Side-chain replacements in a minibinder against ComGG

The starting design is a minibinder of 94 residues and four helices, modelled against the bacterial competence protein ComGG. All structures and binding effects described here are predicted by computation, and none has been measured in a laboratory.

Target sequence: MVLLLIFSLFLQFYLQKQVLTAQQLKIEKERLTAELMVSLALKKDLKTSGQLNFDCGNLTYKLLTDLSAGSTSGGQTVSNKTYCFDVRLKDGRIFQIKK

Starting design: SHHLVHMIASMSMKEQLRLMKIAFRMIKKEYPHDKELVNFLESIVNKHDKEAKAMHKKKESLLNRKRAQVKLDGKNATKELLLTVKRLEALVAQ

The predicted pose of the binder on its target:
């Protein structure tokens, strides 16, 4: 009888932790997807704002800062631009990524 | 009992599963002729052992993919990306 109670107690806490871990893992996998979408978007010539569609979701971007307007030192085009990306995945989860 | 509950809740998922297996082995020794009880508990243990191994593989796969992304970014790796790797390393350790 006592052994069954101990087994049940370990099972109960294991199941709680397993659910939490599975939820955390899902979020980190979706964050990786969102980061890859941003990386692909940054390889394009982005406007001041816009939207990109992917099979896994939708990406909206907006230019936050552009410090290259004062640059005369070599014509590098992207070193001082910062964008805010809003990534909406198909399950509805939204990630905001600044790069 | 309050101390016991707190102690078990603070254990990692891996430790809770290991102790659950130990408890099952002790039950099997105590009630070897109760085939229905033993088979039922064994099925629970086996199911969760398989799920834990699958979850561990998913954690390691995701960690490896994030580490690869850090290597590709090199010096340009953001603080956010590095913190994500640390979170995944902690998750794998559980």
């Amino acid at each position: 009888m006592v052994l069954l109670l101990i087994f049940s107690l370990f099972l109960q806490f294991y199941l709680q932790k397993q659910v939490l871990t599975a939820q955390q893992l899902k979020i980190e996998k979706e964050r990786l997807t969102a980061e890859l979408m941003v990386s692909l978007a940054l390889k394009k010539d982005l406007k001041t704002s816009g939207q990109l569609n992917f099979d896994c979701g939708n990406l909206t971007y907006k230019l936050l800062t552009d410090l290259s307007a004062g640059s005369t030192s070599g014509g590098q085009t992207v070193s001082n631009k910062t964008y805010c990306f809003d990534v909406r995945l198909k399950d509805g989860r939204i990630f905001q990524i600044k790069k | 009992s309050h101390h016991l509950v707190h102690m078990i809740a603070s254990m990692s998922m891996k430790e809770q599963l290991r102790l659950m297996k130990i408890a099952f082995r002790m039950i099997k020794k105590e009630y070897p002729h109760d085939k229905e009880l033993v088979n039922f508990l064994e099925s629970i243990v086996n199911k969760h052992d398989k799920e834990a191994k699958a979850m561990h593989k998913k954690k390691e796969s995701l960690l490896n993919r994030k580490r690869a992304q850090v290597k590709l970014d090199g010096k340009n790796a953001t603080k956010e990306l590095l913190l994500t790797v640390k979170r995944l390393e902690a998750l794998v350790a559980q």

The binder lies along a helical stretch of the target whose chemistry changes from end to end. Binder helices 1 and 2 and the start of helix 3 gather around the hydrophobic end, formed by target Leu3, Leu4, Phe7, Phe10, Leu11, Phe13 and Tyr14. Helix 3 continues past target Leu25 to Leu32, where the surface also bears charged residues, including Glu28, Lys29 and Arg31. Helix 4 meets this region too, and the loop before it reaches target Lys99.

1. Arg87Asn, in binder helix 4, improves predicted binding. The arginine forms a salt bridge with target Glu28 but also sits near the positive charge of target Arg31. The neutral asparagine holds Glu28 through a hydrogen bond, so relief of that repulsion is a plausible reason for the gain, although contacts also shift far from this site. The replacement is carried forward.

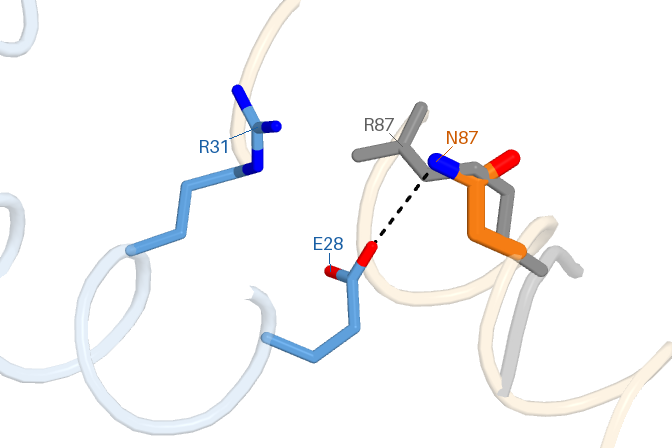
Arg87Asn beside target Glu28 and Arg31, with the old side chain in gray, the new one in orange and target residues in blue. Only one of the repeated predictions is pictured each time, with dashes for its possible hydrogen bonds; the text follows the consensus of the predictions, so the two can differ.

2. Glu51Asn, in helix 3, leaves predicted binding essentially unchanged from the best design so far. The glutamate only grazes target Tyr14, and the asparagine is just as marginal against target Tyr14 and Gln18. A side chain so loosely engaged probably has little to lose with its charge. The binder keeps Glu51.

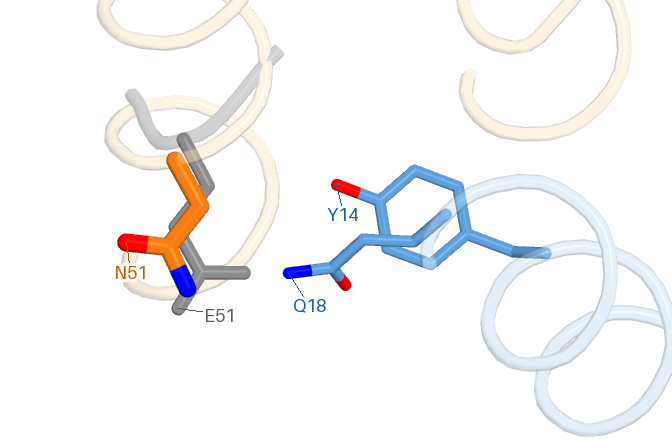
Glu51Asn near target Tyr14 and Gln18.

3. With Ile27Trp + Leu62Trp, in helices 2 and 3, predicted binding is about the same. Binder Trp27 still meets target Leu3 and Leu4 but loses Phe7, while binder Trp62 retains target Lys29 and loses Glu28. Salt bridges appear elsewhere, from binder Asp73 and Glu80 to target Lys43 and Lys99 respectively, and may offset those losses. Larger side chains do not necessarily reach more of the target, and neither tryptophan is kept.

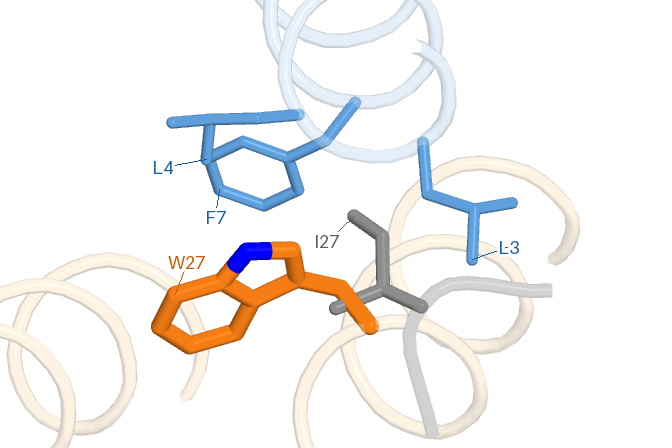
Ile27Trp with target Leu3, Leu4 and Phe7.

4. Val5Glu + Leu19Lys, in helices 1 and 2, greatly reduces predicted binding. Binder Val5 and Leu19 rest against target Phe13 and Phe10 respectively, whereas the mutant cannot be placed reliably on the target. Charged groups are costly to strip of water, and these aromatic rings offer no opposite charge in return. That is a likely explanation, but either replacement or both could be responsible, and the pair is dropped.

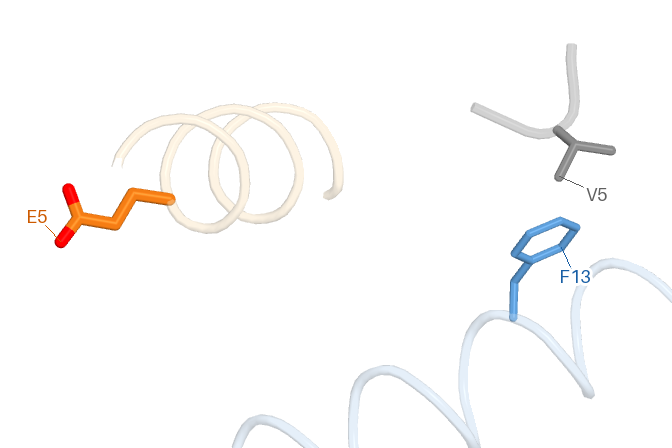
Val5Glu beside target Phe13, with the mutant superimposed on the earlier design's pose.

5. Thr78Ser, in the loop before helix 4, makes no appreciable difference to predicted binding. Both side chains carry a hydroxyl, and both residues hydrogen-bond to target Glu35 and lie against target Lys99. The extra methyl group of threonine appears to contribute little. Thr78 stays in the binder.

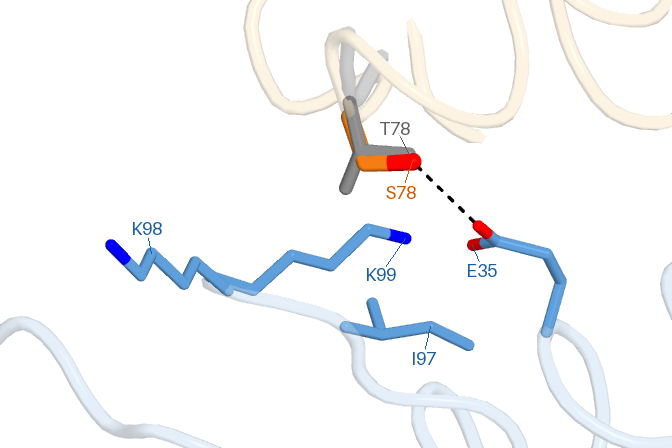
Thr78Ser among target Glu35, Ile97, Lys98 and Lys99.

6. For Ala9Glu + His48Leu, in helices 1 and 3, predicted binding is effectively unchanged. Binder Glu9 preserves the alanine's contact with target Phe13 and its hydrogen bond to target Lys17, which uses the binder's backbone and so needs no particular side chain. Binder Leu48 still leans on target Tyr14, though the backbone hydrogen bond to that residue is lost. The pair is tolerated but not adopted.

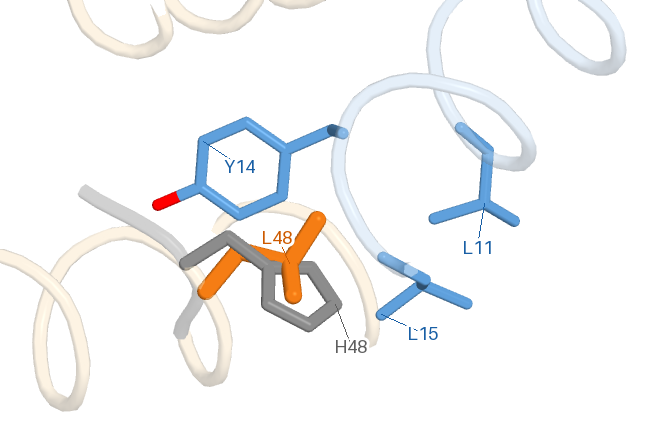
His48Leu with target Leu11, Tyr14 and Leu15.

7. Ala9Trp + Met55Asp, also in helices 1 and 3, reduces predicted binding. The tryptophan keeps the alanine's contacts and extends to target Gln16 and Leu20. Binder Met55, however, spans target Thr21, Ala22 and Leu25, and the short, charged aspartate gives these up and merely brushes target Gln18. Losing that largely nonpolar contact is the likelier cause, although neither replacement is tested alone. Both are set aside.

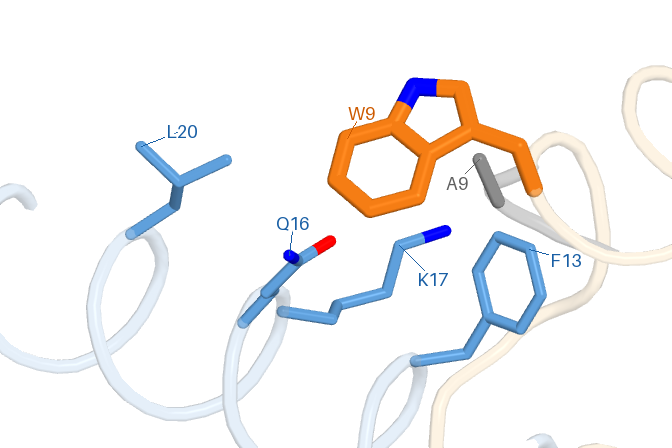
Ala9Trp with target Phe13, Gln16, Lys17 and Leu20.

8. Val5Tyr, in helix 1, leaves predicted binding much as it is. Tyrosine lies against target Phe13 just as valine does, and its ring finds no further partner. The position seems to have room for an aromatic side chain without profiting from one, so the binder retains Val5.

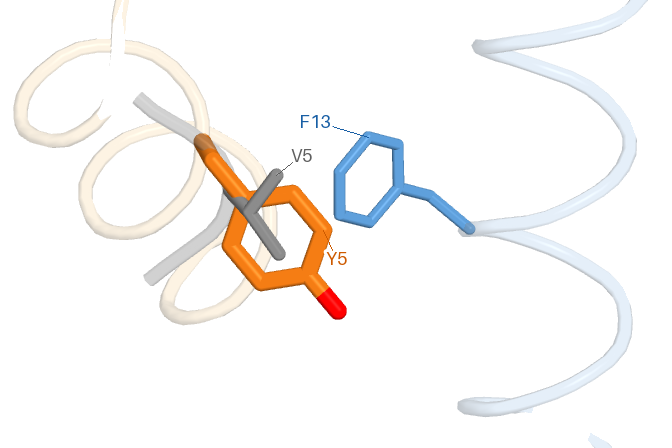
Val5Tyr next to target Phe13.

9. With Leu62Tyr, in helix 3, predicted binding is sharply reduced. The leucine sits against target Glu28 and Lys29, and no dependable arrangement of the complex emerges with tyrosine. Bulk alone is a poor explanation, because the larger tryptophan is tolerated here in mutant 3, albeit alongside another replacement. The contacts do not account for the difference. The binder keeps Leu62.

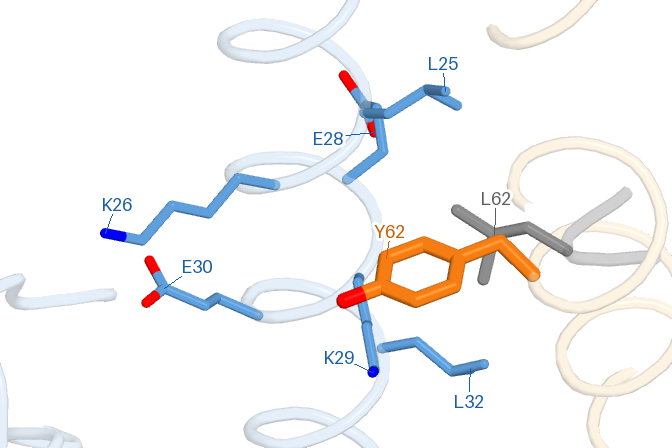
Leu62Tyr overlaid on the earlier design's pose, near target Leu25, Glu28, Lys29 and Leu32.

10. Met20Trp, in helix 2, reduces predicted binding by a wide margin. The methionine nestles against target Phe7 and Leu11, in the middle of the hydrophobic stretch. Its flexible chain can adapt to a space that a rigid indole ring may not fit, though the mutant's position on the target is too uncertain to confirm a clash. The replacement is discarded.

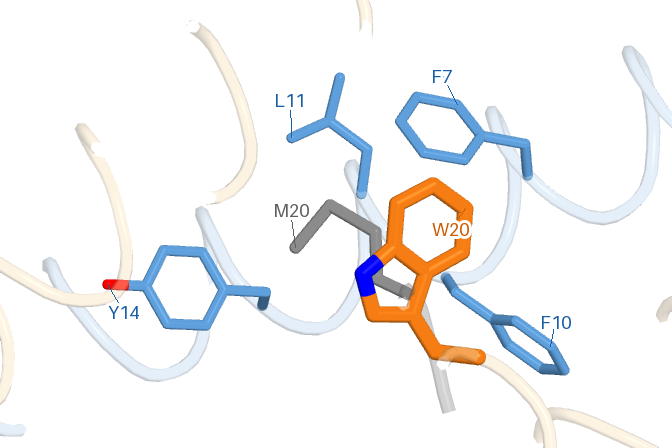
Met20Trp superimposed on the earlier design's pose, with target Phe7, Phe10, Leu11 and Tyr14.

11. For Met20Val + Glu51Ser, in helices 2 and 3, predicted binding is greatly reduced. The modelled complex is too unreliable to give new contacts. Binder position 51 is peripheral and accepts asparagine in mutant 2, so suspicion falls on position 20, where a short, branched valine may fail to reach target Phe7 and Leu11. This remains an inference, since the replacements come together. Neither is kept.

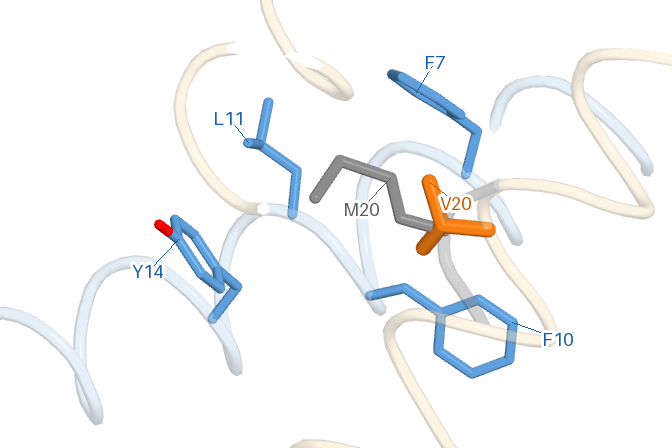
Met20Val overlaid on the earlier design's pose, with target Phe7, Phe10, Leu11 and Tyr14.

12. With Lys66Ala, in helix 3, predicted binding is improved. The lysine touches target Leu32 and Glu28, forming a salt bridge with the glutamate and a hydrogen bond to its backbone. Alanine keeps only the Leu32 contact, but binder Leu62 now reaches target Leu25 and binder Leu88 meets target Glu28. A small, helix-favoring residue may let its neighbors settle more closely, which could outweigh a salt bridge. Lys66Ala joins Arg87Asn in the best design so far.

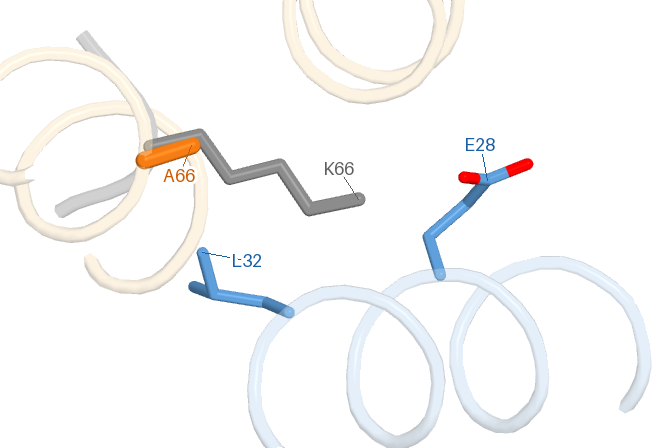
Lys66Ala beside target Glu28 and Leu32.

13. Leu19Gly, in helix 2, leaves predicted binding roughly unchanged. Removing the side chain all but ends this position's contact with target Phe10, and binder Ala23 loses that ring too. Meanwhile binder Met11 picks up Phe10, and binder Val5 and Met20 gain target Leu9 and Tyr14 respectively, which may compensate. Leu19 remains in the binder.

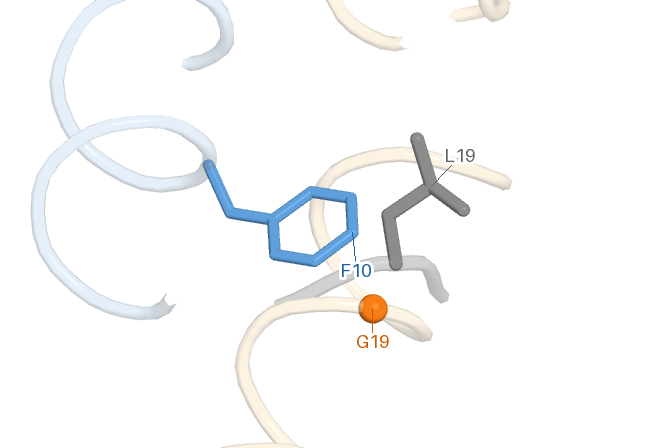
Leu19Gly next to target Phe10.

14. Gln69Leu + Asn87Arg, in helices 3 and 4, improves predicted binding. Binder Gln69 touches target Leu32 and hydrogen-bonds to target Ser39, whereas the leucine lies against target Glu35 and Leu36. Binder Arg87 returns, bringing back both its salt bridge with target Glu28 and its closeness to target Arg31. Since removing this arginine helps in mutant 1, the new hydrophobic contact is an attractive explanation. Yet binder Lys66 no longer pairs with Glu28, which may make the arginine more useful, so the credit cannot be divided. Both replacements are carried forward, undoing Arg87Asn.

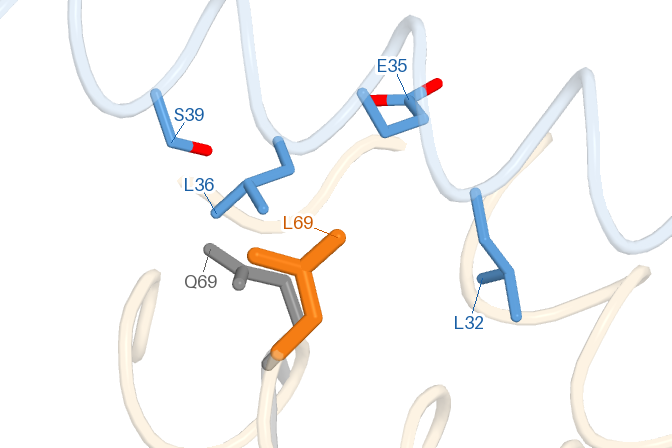
Gln69Leu with target Leu32, Glu35, Leu36 and Ser39.

15. After Ala52Ser + Leu91Tyr, in helices 3 and 4, predicted binding stays about level. Serine, like alanine, only skims target Tyr14, and tyrosine covers target Gln24 and Leu25 as leucine does. Neither added hydroxyl finds a hydrogen-bond partner on the target, which fits the lack of benefit. The pair is not adopted.

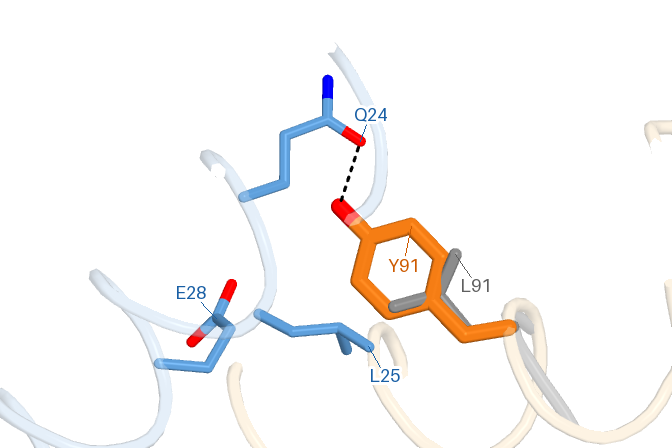
Leu91Tyr with target Gln24, Leu25 and Glu28.

16. Leu19Gly, now made in the binder carrying Leu69 and Arg87, again leaves predicted binding essentially unchanged. As before, glycine scarcely reaches target Phe10, and binder Met11 gains contact with that ring. Binder Val5 and Ile8 also meet target Leu9. The agreement between the two backgrounds suggests that neighbors can cover for this leucine, but the replacement is not kept.

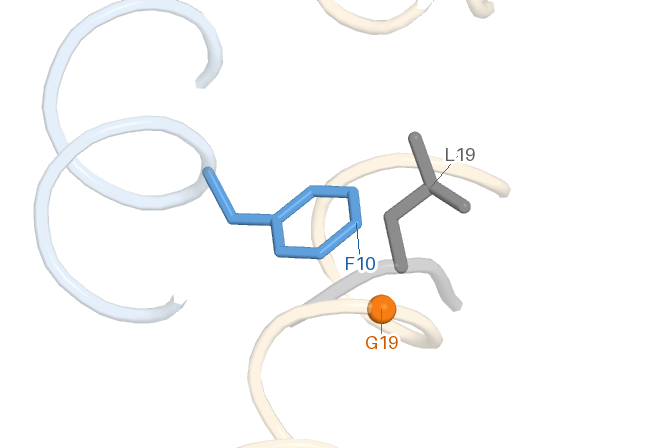
Leu19Gly shown with target Phe10.

17. Phe24Trp, in helix 2, has no clear effect on predicted binding. Either ring rests against target Phe7, and the larger one reaches nothing new. Phenylalanine apparently supplies all the aromatic surface that is useful here, and it is retained.

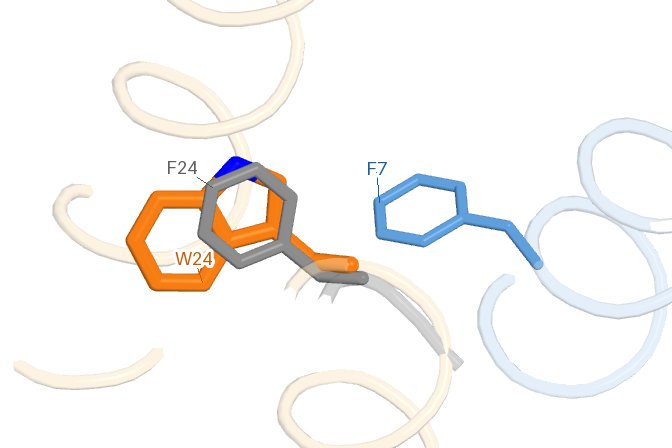
Phe24Trp beside target Phe7.

The best design overall is mutant 14, which differs from the start by Lys66Ala + Gln69Leu. Its predicted binding is greatly improved over the starting design, and its interface is modelled with confidence.

Final design: SHHLVHMIASMSMKEQLRLMKIAFRMIKKEYPHDKELVNFLESIVNKHDKEAKAMHKKKESLLNRARALVKLDGKNATKELLLTVKRLEALVAQ

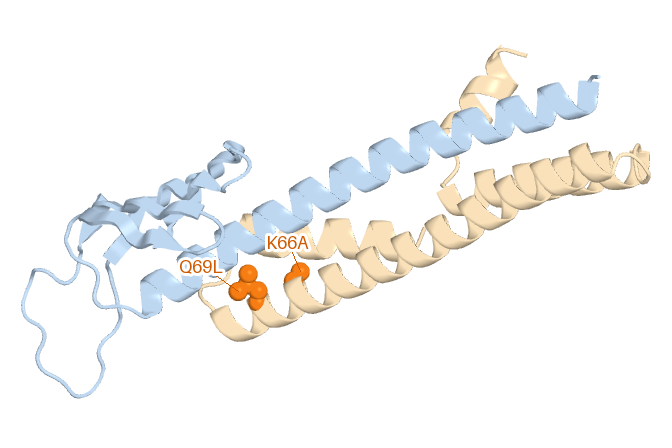
The whole final complex, with the target in pale blue, the binder in pale orange and the side chains that differ from the start as orange spheres.

Against this target, the predictions favor a nonpolar surface around the stretch from target Leu3 to Tyr14. Binder Met20 is central, contacting target Phe7, Phe10, Leu11 and Tyr14 in the final design, and a long, flexible side chain appears to suit it. Around it, an aromatic residue at binder position 24 and aliphatic residues at 27, 41, 44 and 45 enclose target Phe7. Further along, the favored binder has methionine at 55 and leucine at 62 against target Leu25, and a small alanine at 66 against target Leu32. It also combines leucine at 69, beside target Leu36, with arginine at 87, paired with target Glu28, although asparagine is preferred at 87 while binder Lys66 is present.

The predictions argue against tryptophan at binder position 20 and tyrosine at 62. Less directly, since the evidence comes from paired replacements, they also disfavor valine at 20, charges at 5 and 19 together, and aspartate at 55 combined with tryptophan at 9. Larger aromatic rings at binder positions 5, 24, 27 and 91 are tolerated in the mutants that carry them, but bring no predicted gain.